# Stepwise replacements in an antibody Fv against a VOC family protein

The target was a VOC family protein from Parvularculaceae.

Target sequence: MNDSPAAGAARKRPNMRLEHVNIVVTAIEPTVRFVTAAFPGWRVRGRGNEPFAGMAREWVHVGDDDNYLALTAYDLPPERKGAARDLKSPAPGLAHVGFEVADIDAVVARLRSAGFEPDKWGADHPFRRNVYFLDGEGLEFEFVEYASDDPAEKNSYAQ

Starting Fv, numbered sequentially along each chain: VH: QVQLQQSGAELMKPGASVKISCKATGYTITDDFIEWVKQRPGHGLEWIGEIFPGSGLTNYNEKFKGKATFTADTSSNTAYMQLSSLTSEDSAVYYCARVPLGSGFKIDYWGQGTSVTVSS VL: DIKMTQSPSSMYASLGERVTITCKASQDISGYLSWFQQKPGKSPKTLIYRANKLLDGVPSRFSGSGSGQDYSLTISSLEYEDMGIYYCLQLGSLPYTFGSGTKLEIK

Modelled complex:
């Protein structure tokens, strides 16, 4: 049902939501710069450096009070560094991270002001628009705006 | 060139407050952490805490909670530390230092230091 | 809080001598150890970060080593300008903590 919080109403806790994604990067700053340009309310929330599996690493959380990305960079010698994933490769791995946004044109405008250009736009759909960006670290991000709140329309796979 | 320029020496009375500035040139302070360090003569160095001016994120050494407060003014590219309720134990040289985000926790530049003297 | 035990507290060495200064952390700090030099009346100067990475402009006679809890700074051939106080700092766990310092004098 449609619950609009009034002053003093308790905040509802969903049964489940995607709390974060942790992405391994070669450098943290480019992705932080990208997502904070896209979302003005996003900021570095924390950092740390406790090791994982015996490997030294640095991590940050970037987001708002509710949503964030975790970014991890390992301190590895050059011969042990992995390459960024080839986004056109069929190899298993993360293709992109998608965000639902209220105003895709505003997101695009902010990203263009920060020096990023759309990589491609999604296929036509009667109830959504979506756009893809590369963040300068080799990660792909998708932004989606829906024109409907009806699940039958939002989740339509018919043309 | 990156440089951290701190405010000048302060002579203070017990119970007063003092605000030390750390002005950055050669980079934008919203990109990096600023560390604050205390050095008393003959007592070595103590980490007070840090601020990330781009978000206002702070981490304080518990020993200095309630004593030190970090702020930043991004329009003047300046970080600040305020010390409250001064006592003779606060007489020290105070440094700011930069840690670039994602640098491996590298302190790469230090300010020149600000001497605070609290008369007893 | 992680205690940093720095040794020695002071030392005398001759020009050209190999000098080693150590820091031991009370727990594993995963190589997040920096070394600083401080001359009288001056601010600290960073020499080494991440245990063994040399800052730009620092002479190659300085090197760092170690892992886990045990770290060292080595000056391969002491120069006159190397006199001063050396500090380690762990950046592996909040709050960050310094060693007590090593005063290096040339005899």
């Amino acid at each position: 049902m449609n619950d609009s919080p009034a002053a003093g109403a308790a905040r509802k806790r969903p049964n489940m939501r995607l709390e974060h994604v942790n992405i391994v990067v070669t450098a943290i700053e480019p992705t932080v710069r990208f997502v904070t340009a896209a979302f003005p309310g996003w900021r570095v929330r924390g950092r740390g450096n406790e090791p994982f599996a015996g490997m030294a690493r640095e991590w940050v959380h970037v987001g708002d009070d509710d949503n964030y990305l975790a970014l991890t960079a390992y301190d590895l010698p050059p011969e042990r560094k992995g390459a960024a994933r080839d986004l056109k490769s069929p190899a298993p791995g993360l293709a992109h991270v998608g965000f639902e946004v209220a105003d895709i044109d505003a997101v695009v405008a902010r990203l263009r002001s920060a020096g990023f250009e759309p990589d491609k736009w999604g296929a036509d759909h009667p109830f959504r628009r979506n756009v893809y960006f590369l963040d300068g670290e080799g990660l792909e991000f998708e932004f989606v705006e829906y024109a409907s709140d009806d699940p039958a329309e939002k989740n339509s796979y018919a043309q | 060139q990156v440089q951290l320029q701190q405010s000048g020496a302060e002579l203070m009375k017990p119970g007063a407050s003092v605000k030390i500035s750390c002005k950055a040139t050669g980079y934008t302070i919203t990109d990096d952490f600023i560390e604050w360090v205390k050095q008393r003569p003959g007592h070595g160095l103590e980490w007070i805490g840090e601020i990330f001016p781009g978000s206002g994120l702070t981490n304080y050494n518990e020993k200095f909670k309630g004593k030190a407060t970090f702020t930043a003014d991004t329009s003047s590219n300046t970080a600040y530390m305020q010390l409250s309720s001064l006592t003779s134990e606060d007489s020290a040289v105070y440094y700011c230092a930069r840690v670039p985000l994602g640098s491996g926790f590298k302190i790469d530049y230090w300010g020149q230091g600000t001497s605070v003297t609290v008369s007893s | 809080d992680i205690k940093m035990t720095q040794s020695p507290s002071s030392m005398y060495a001759s020009l050209g001598e190999r000098v080693t200064i150590t820091c031991k952390a009370s727990q594993d700090i995963s190589g997040y150890l920096s070394w600083f030099q401080q001359k009288p009346g001056k601010s600290p100067k960073t020499l080494i970060y991440r245990a063994n990475k040399l800052l730009d402009g620092v002479p190659s006679r300085f090197s760092g080593s170690g892992s886990g809890q045990d770290y060292s700074l080595t000056i391969s051939s002491l120069e006159y300008e190397d006199m001063g106080i050396y500090y380690c700092l762990q950046l592996g766990s909040l709050p960050y903590t310094f060693g007590s310092g090593t005063k290096l004098e040339i005899k």

All structures and effects on binding came from computation, not from experiment.

## 1. VH E35W and L57F

In the starting design, the first reference, VH E35 (CDR-H1) formed a salt bridge with target R47, and VH L57 (CDR-H2) lay against target R45 and G46. Replacing both was predicted to weaken binding greatly. The variant could not be placed reliably and was discarded. Exchanging a paired charge for a bulky indole was a plausible cause, although neither replacement was tested alone.

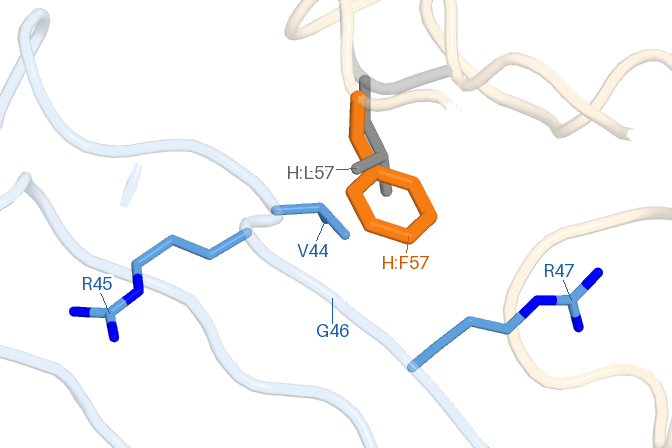
VH L57F beside target V44, R45, G46 and R47, with the old side chain gray, the new one orange and target residues blue. Only one of the repeated predictions is pictured each time, with dashes for its possible hydrogen bonds; the text goes by what most predictions agree on, which may be fewer bonds.

## 2. VH F105Y

VH F105 (CDR-H3) rested against target R47, G48, N49 and E58. Tyrosine was superior by the score and entered the reference. It retained these contacts except G48. Its hydroxyl may have suited the polar surroundings while the ring preserved packing, but no new hydrogen bond explained the gain.

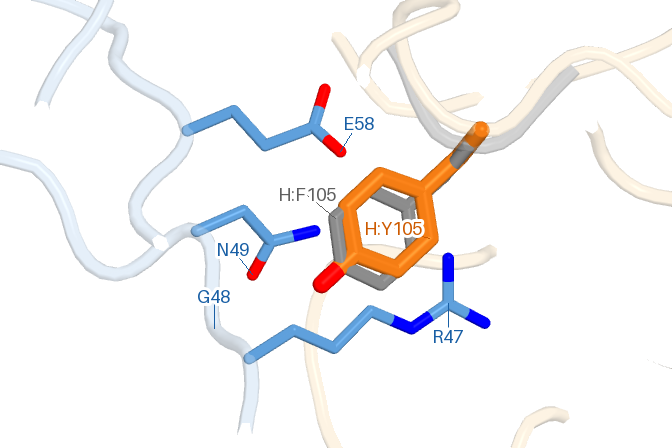
VH F105Y with target R47, G48, N49 and E58.

## 3. VH S103E

VH S103 (CDR-H3) only grazed target E58. Glutamate was expected to hurt binding severely and was not kept. No dependable model of the complex emerged, possibly because the added carboxylate was repelled by the acidic target E58.

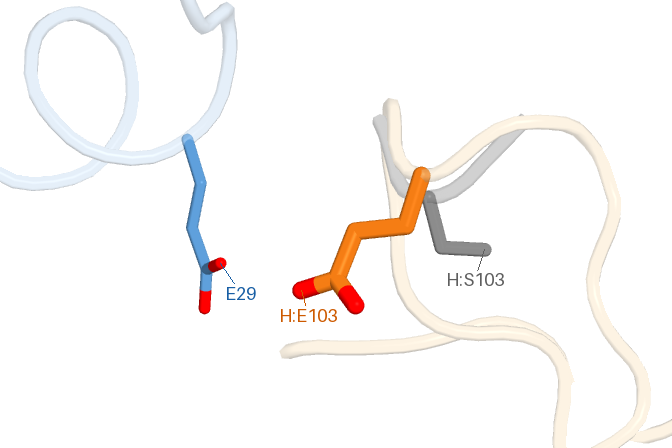
VH S103E with target E29.

## 4. VH F52V and G104N

VH F52 (CDR-H2) packed against target V44, while the backbone of VH G104 (CDR-H3) hydrogen-bonded to target E58. Together, the replacements were predicted to stabilize the complex, and both were carried forward.

VH N104 kept the backbone bond and reached target D75, whereas VH V52 hardly met target V44. VH T30 and D31 gained contacts with target R43 and V44, respectively. Packing was lost between VH S55 and target R43, VH L57 and target G46, and VL S30 and target P51. The smaller valine may have let CDR-H1 approach, but its contribution could not be separated from the asparagine's.

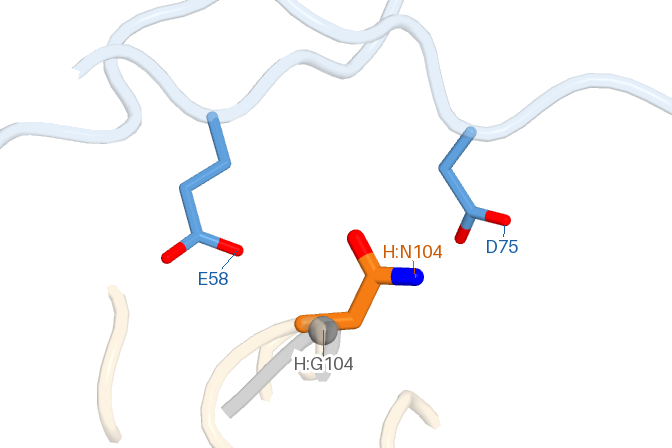
VH G104N with target E58 and D75.

## 5. VH Y105Q and VL Y32N

VH Y105 contacted target R47, N49 and E58. VL Y32 (CDR-L1) lay against target N49 and hydrogen-bonded to the backbone of target R57. The double variant was far inferior by the score, so the reference stood. Its position on the target was uncertain. Removing both rings around target N49 probably cost packing that smaller amides could not supply.

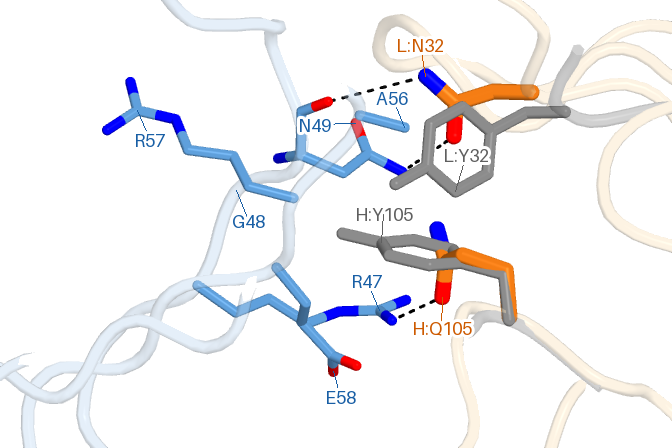
VH Y105Q and VL Y32N with target R47, N49, R57 and E58.

## 6. VH V52F and Y105W

VH V52 made marginal contact with target V44, and VH Y105 lay across target R47, N49 and E58. The pair of replacements was predicted to weaken binding and was set aside.

VH F52 again packed against target V44, and VH W105 added target G48. VH S55 and VL S30 regained their packing, but VH T30 and D31 lost theirs, and the backbone bond from VH G102 to target E58 disappeared. This partial reversal of step 4 suggested that bulk at one or both positions shifted the Fv unfavorably.

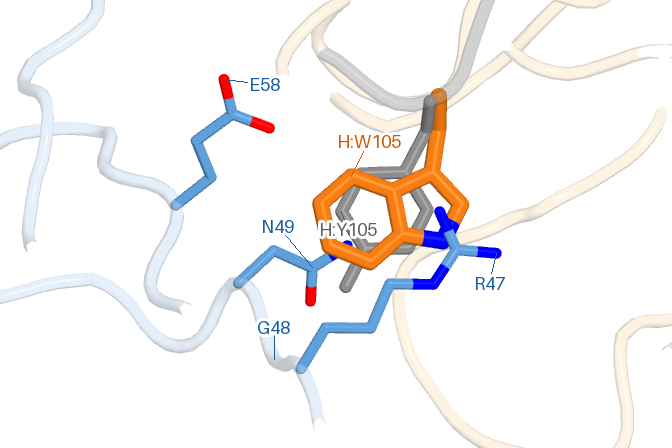
VH Y105W with target R47, G48, N49 and E58.

## 7. VL Y96G

VL Y96 (CDR-L3) touched target R47 only lightly. Glycine was predicted to destabilize the complex greatly and was rejected. No reliable binding arrangement was found. So slight a contact did not explain the loss; the ring may instead have supported neighboring loops or VH–VL pairing.

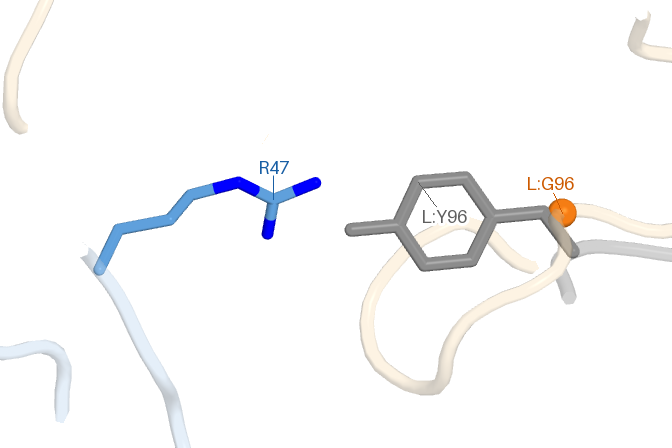
VL Y96G with target R47.

## 8. VL L91Q

VL L91 (CDR-L3) hydrogen-bonded to target N49 through its backbone. By the score, glutamine was far inferior, and leucine stayed. The bond persisted and VH L57 regained contact with target G46, so the contacts left the result unexplained. A polar side chain may have disturbed hydrophobic packing within the Fv.

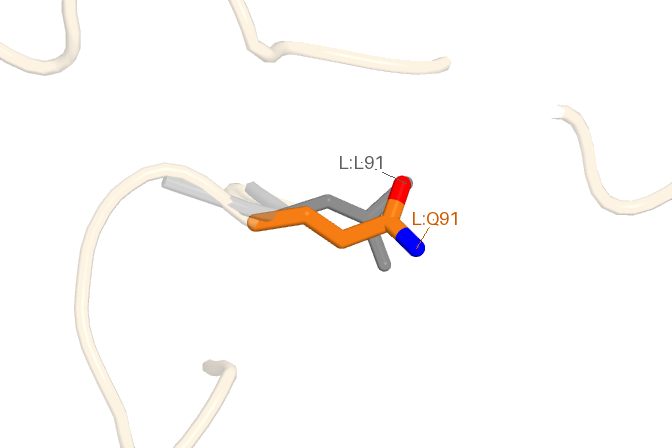
VL L91Q, with no target residue near enough to be shown.

## 9. VH D31F and G102N

VH D31 (CDR-H1) packed against target V44 and hydrogen-bonded to its backbone. The backbone of VH G102 (CDR-H3) bonded to target E58. These replacements were expected to hurt binding badly, and neither was retained. The complex could not be modelled with confidence. Phenylalanine lacks a hydrogen-bonding side chain and asparagine restricts the backbone more than glycine, so either could have been responsible.

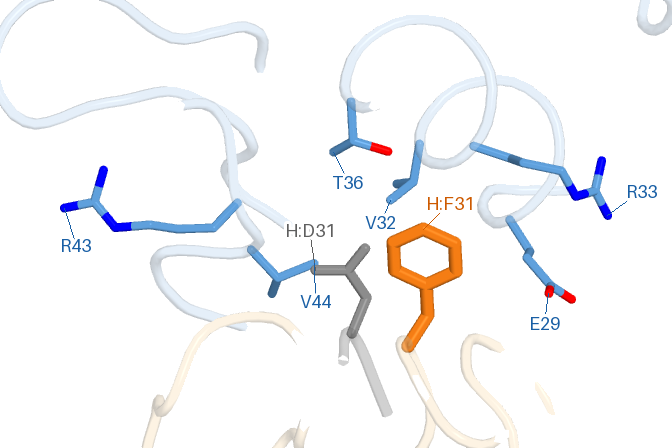
VH D31F with target E29, V32, R33, T36, R43 and V44.

## 10. VL S30R and R50L

VL S30 (CDR-L1) skimmed target P51 and A56, and VL R50 (CDR-L2) formed a salt bridge with target D75. Binding was predicted to weaken sharply, leaving the reference unchanged.

VL R30 hydrogen-bonded to target N49 and packed against target P51. VL L50 touched target D75 without pairing with its charge, and VH N104 lost contact with that aspartate. Loss of the salt bridge plausibly outweighed the new contacts, although the two effects were not isolated.

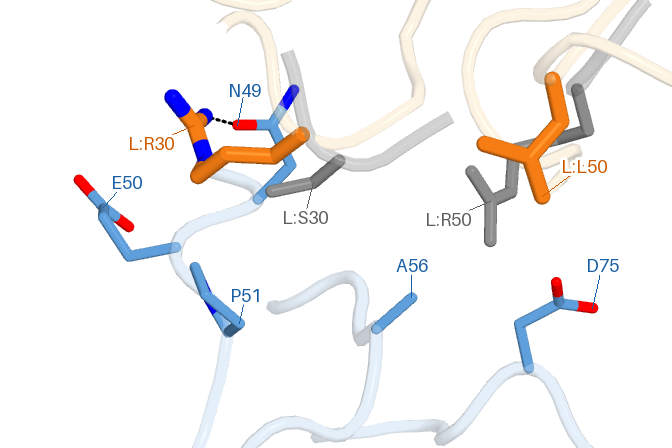
VL S30R and R50L with target N49, P51, A56 and D75.

## 11. VH F33Y and G102R

VH F33 (CDR-H1) lay against target R47, and VH G102 made its backbone bond to target E58. The combination was predicted to destabilize the complex severely and was dropped. New contacts could not be assigned reliably. As in step 9, a side chain at VH 102 may have strained or crowded the loop, though the added hydroxyl at VH 33 could also have interfered.

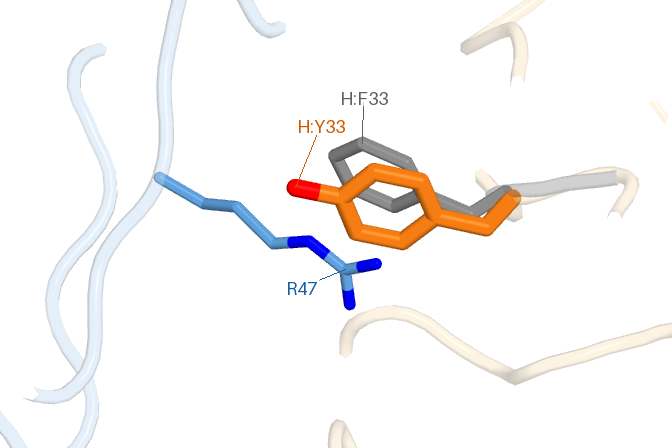
VH F33Y with target R47, the variant superimposed on the earlier design's pose.

## 12. VH L57N and VL Y32F

VH L57 now only brushed target R45 and G46. VL Y32 still contacted target N49 and bonded to the backbone of target R57. This pair was predicted to strengthen binding, and the variant became the reference.

VH N57 hydrogen-bonded to the backbone of target R45, while VL F32 kept its packing but gave up the hydroxyl's bond. Packing also appeared between VH D31 and target R43, VH V52 and target V44, and VL R50 and target D75. An amide probably suited the exposed strand backbone, and a ring seemed sufficient at VL 32, but the gain belonged to the pair.

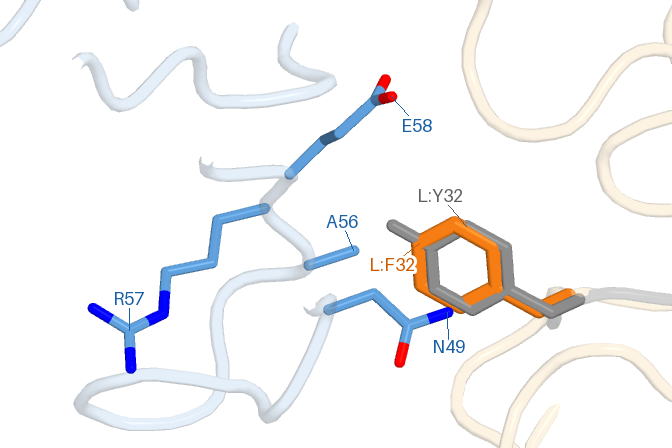
VL Y32F with target N49, A56, R57 and E58.

## 13. VL S30V

VL S30 was barely within reach of target P51 and A56. Valine was essentially equivalent by the score, so serine was retained. The new side chain packed against both residues, suggesting that extra nonpolar contact here contributed little.

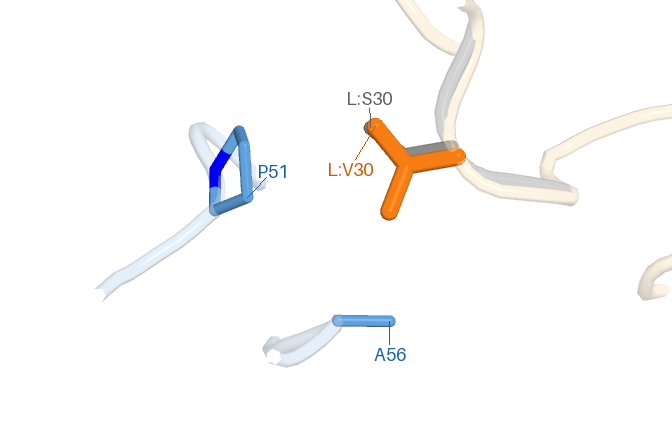
VL S30V with target P51 and A56.

## 14. VL R50Y

VL R50 packed against target D75 and formed a salt bridge with it. Tyrosine was expected to hurt binding and was not adopted. It contacted and hydrogen-bonded to target D75, but that residue also lost its salt bridge with VL K53 and its contact with VH N104. Consistent with step 10, a neutral side chain appeared to be a poor substitute for the positive charge.

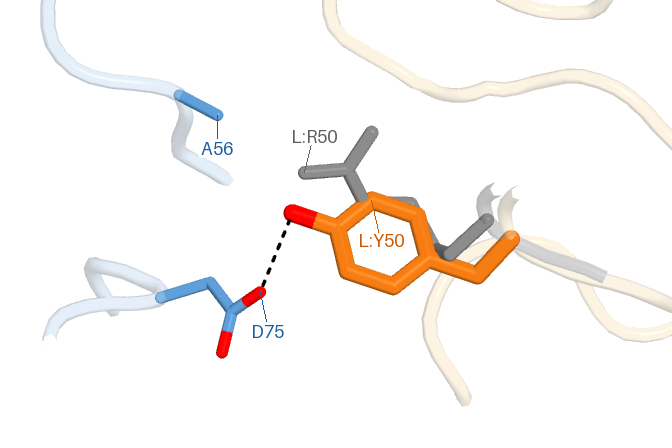
VL R50Y with target A56 and D75.

## 15. VH G54E and N57T

VH G54 (CDR-H2) scarcely touched target R43, and VH N57 bonded to the backbone of target R45. The variant was far inferior by the score and did not displace the reference.

VH T57 preserved the bond, and VH E54 and S55 packed against target R43, though no salt bridge formed. Meanwhile, VH T30 and D31 lost target R43, and VH F33 lost target V44. The glutamate may have drawn the arginine away from CDR-H1, but a cost from the threonine could not be excluded.

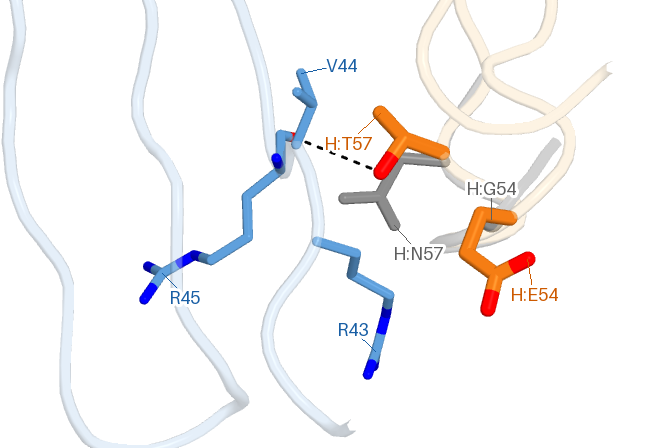
VH G54E and N57T with target R43, V44 and R45.

## Final design and predicted preferences

The best design came from step 12 and was far superior to the start by the score, with a confidently modelled interface. It carried VH F52V, L57N, G104N and F105Y, and VL Y32F. Only VH F105Y was assessed alone.

Final Fv: VH: QVQLQQSGAELMKPGASVKISCKATGYTITDDFIEWVKQRPGHGLEWIGEIVPGSGNTNYNEKFKGKATFTADTSSNTAYMQLSSLTSEDSAVYYCARVPLGSNYKIDYWGQGTSVTVSS VL: DIKMTQSPSSMYASLGERVTITCKASQDISGFLSWFQQKPGKSPKTLIYRANKLLDGVPSRFSGSGSGQDYSLTISSLEYEDMGIYYCLQLGSLPYTFGSGTKLEIK

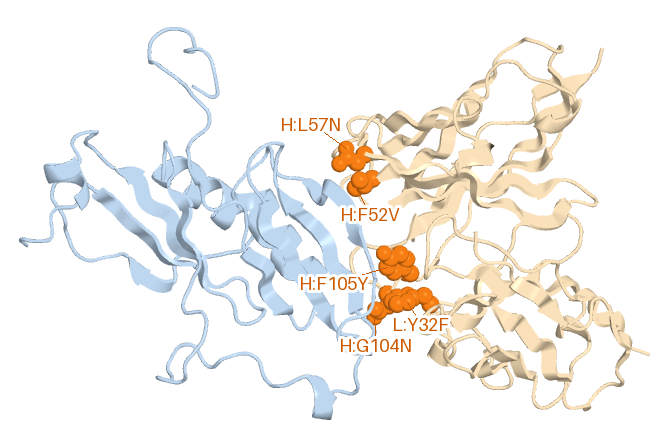
The final complex, with the target pale blue, the binder pale orange and side chains that differ from the start as orange spheres.

The predictions favored complementary charges at two sites: acidic VH E35 and E50 at target R47, and basic VL R50 and K53 at target D75. They also favored aromatic rings at VH 33, VH 105 and VL 32 around target R47 and N49, with tyrosine preferred at VH 105. Polar VH D31, S55 and N57 bonded to the strand backbone at target V44 and R45, alongside a compact VH V52, while VH T30 and D31 met target R43. Hydrophobic VH L101 covered target I28, E29, V32 and V44, and VH N104 spanned target E58 and D75.

The predictions disfavored glutamate at VH 103, a neutral VL 50, and the loss of a hydrophobic VL 91 or aromatic VL 96. Paired replacements argued less directly against enlarging VH G54 or G102 and against bulky rings at VH 31, 35 or 52. Added contacts did not by themselves improve predicted binding, particularly when salt bridges or CDR-H1 packing were lost in exchange.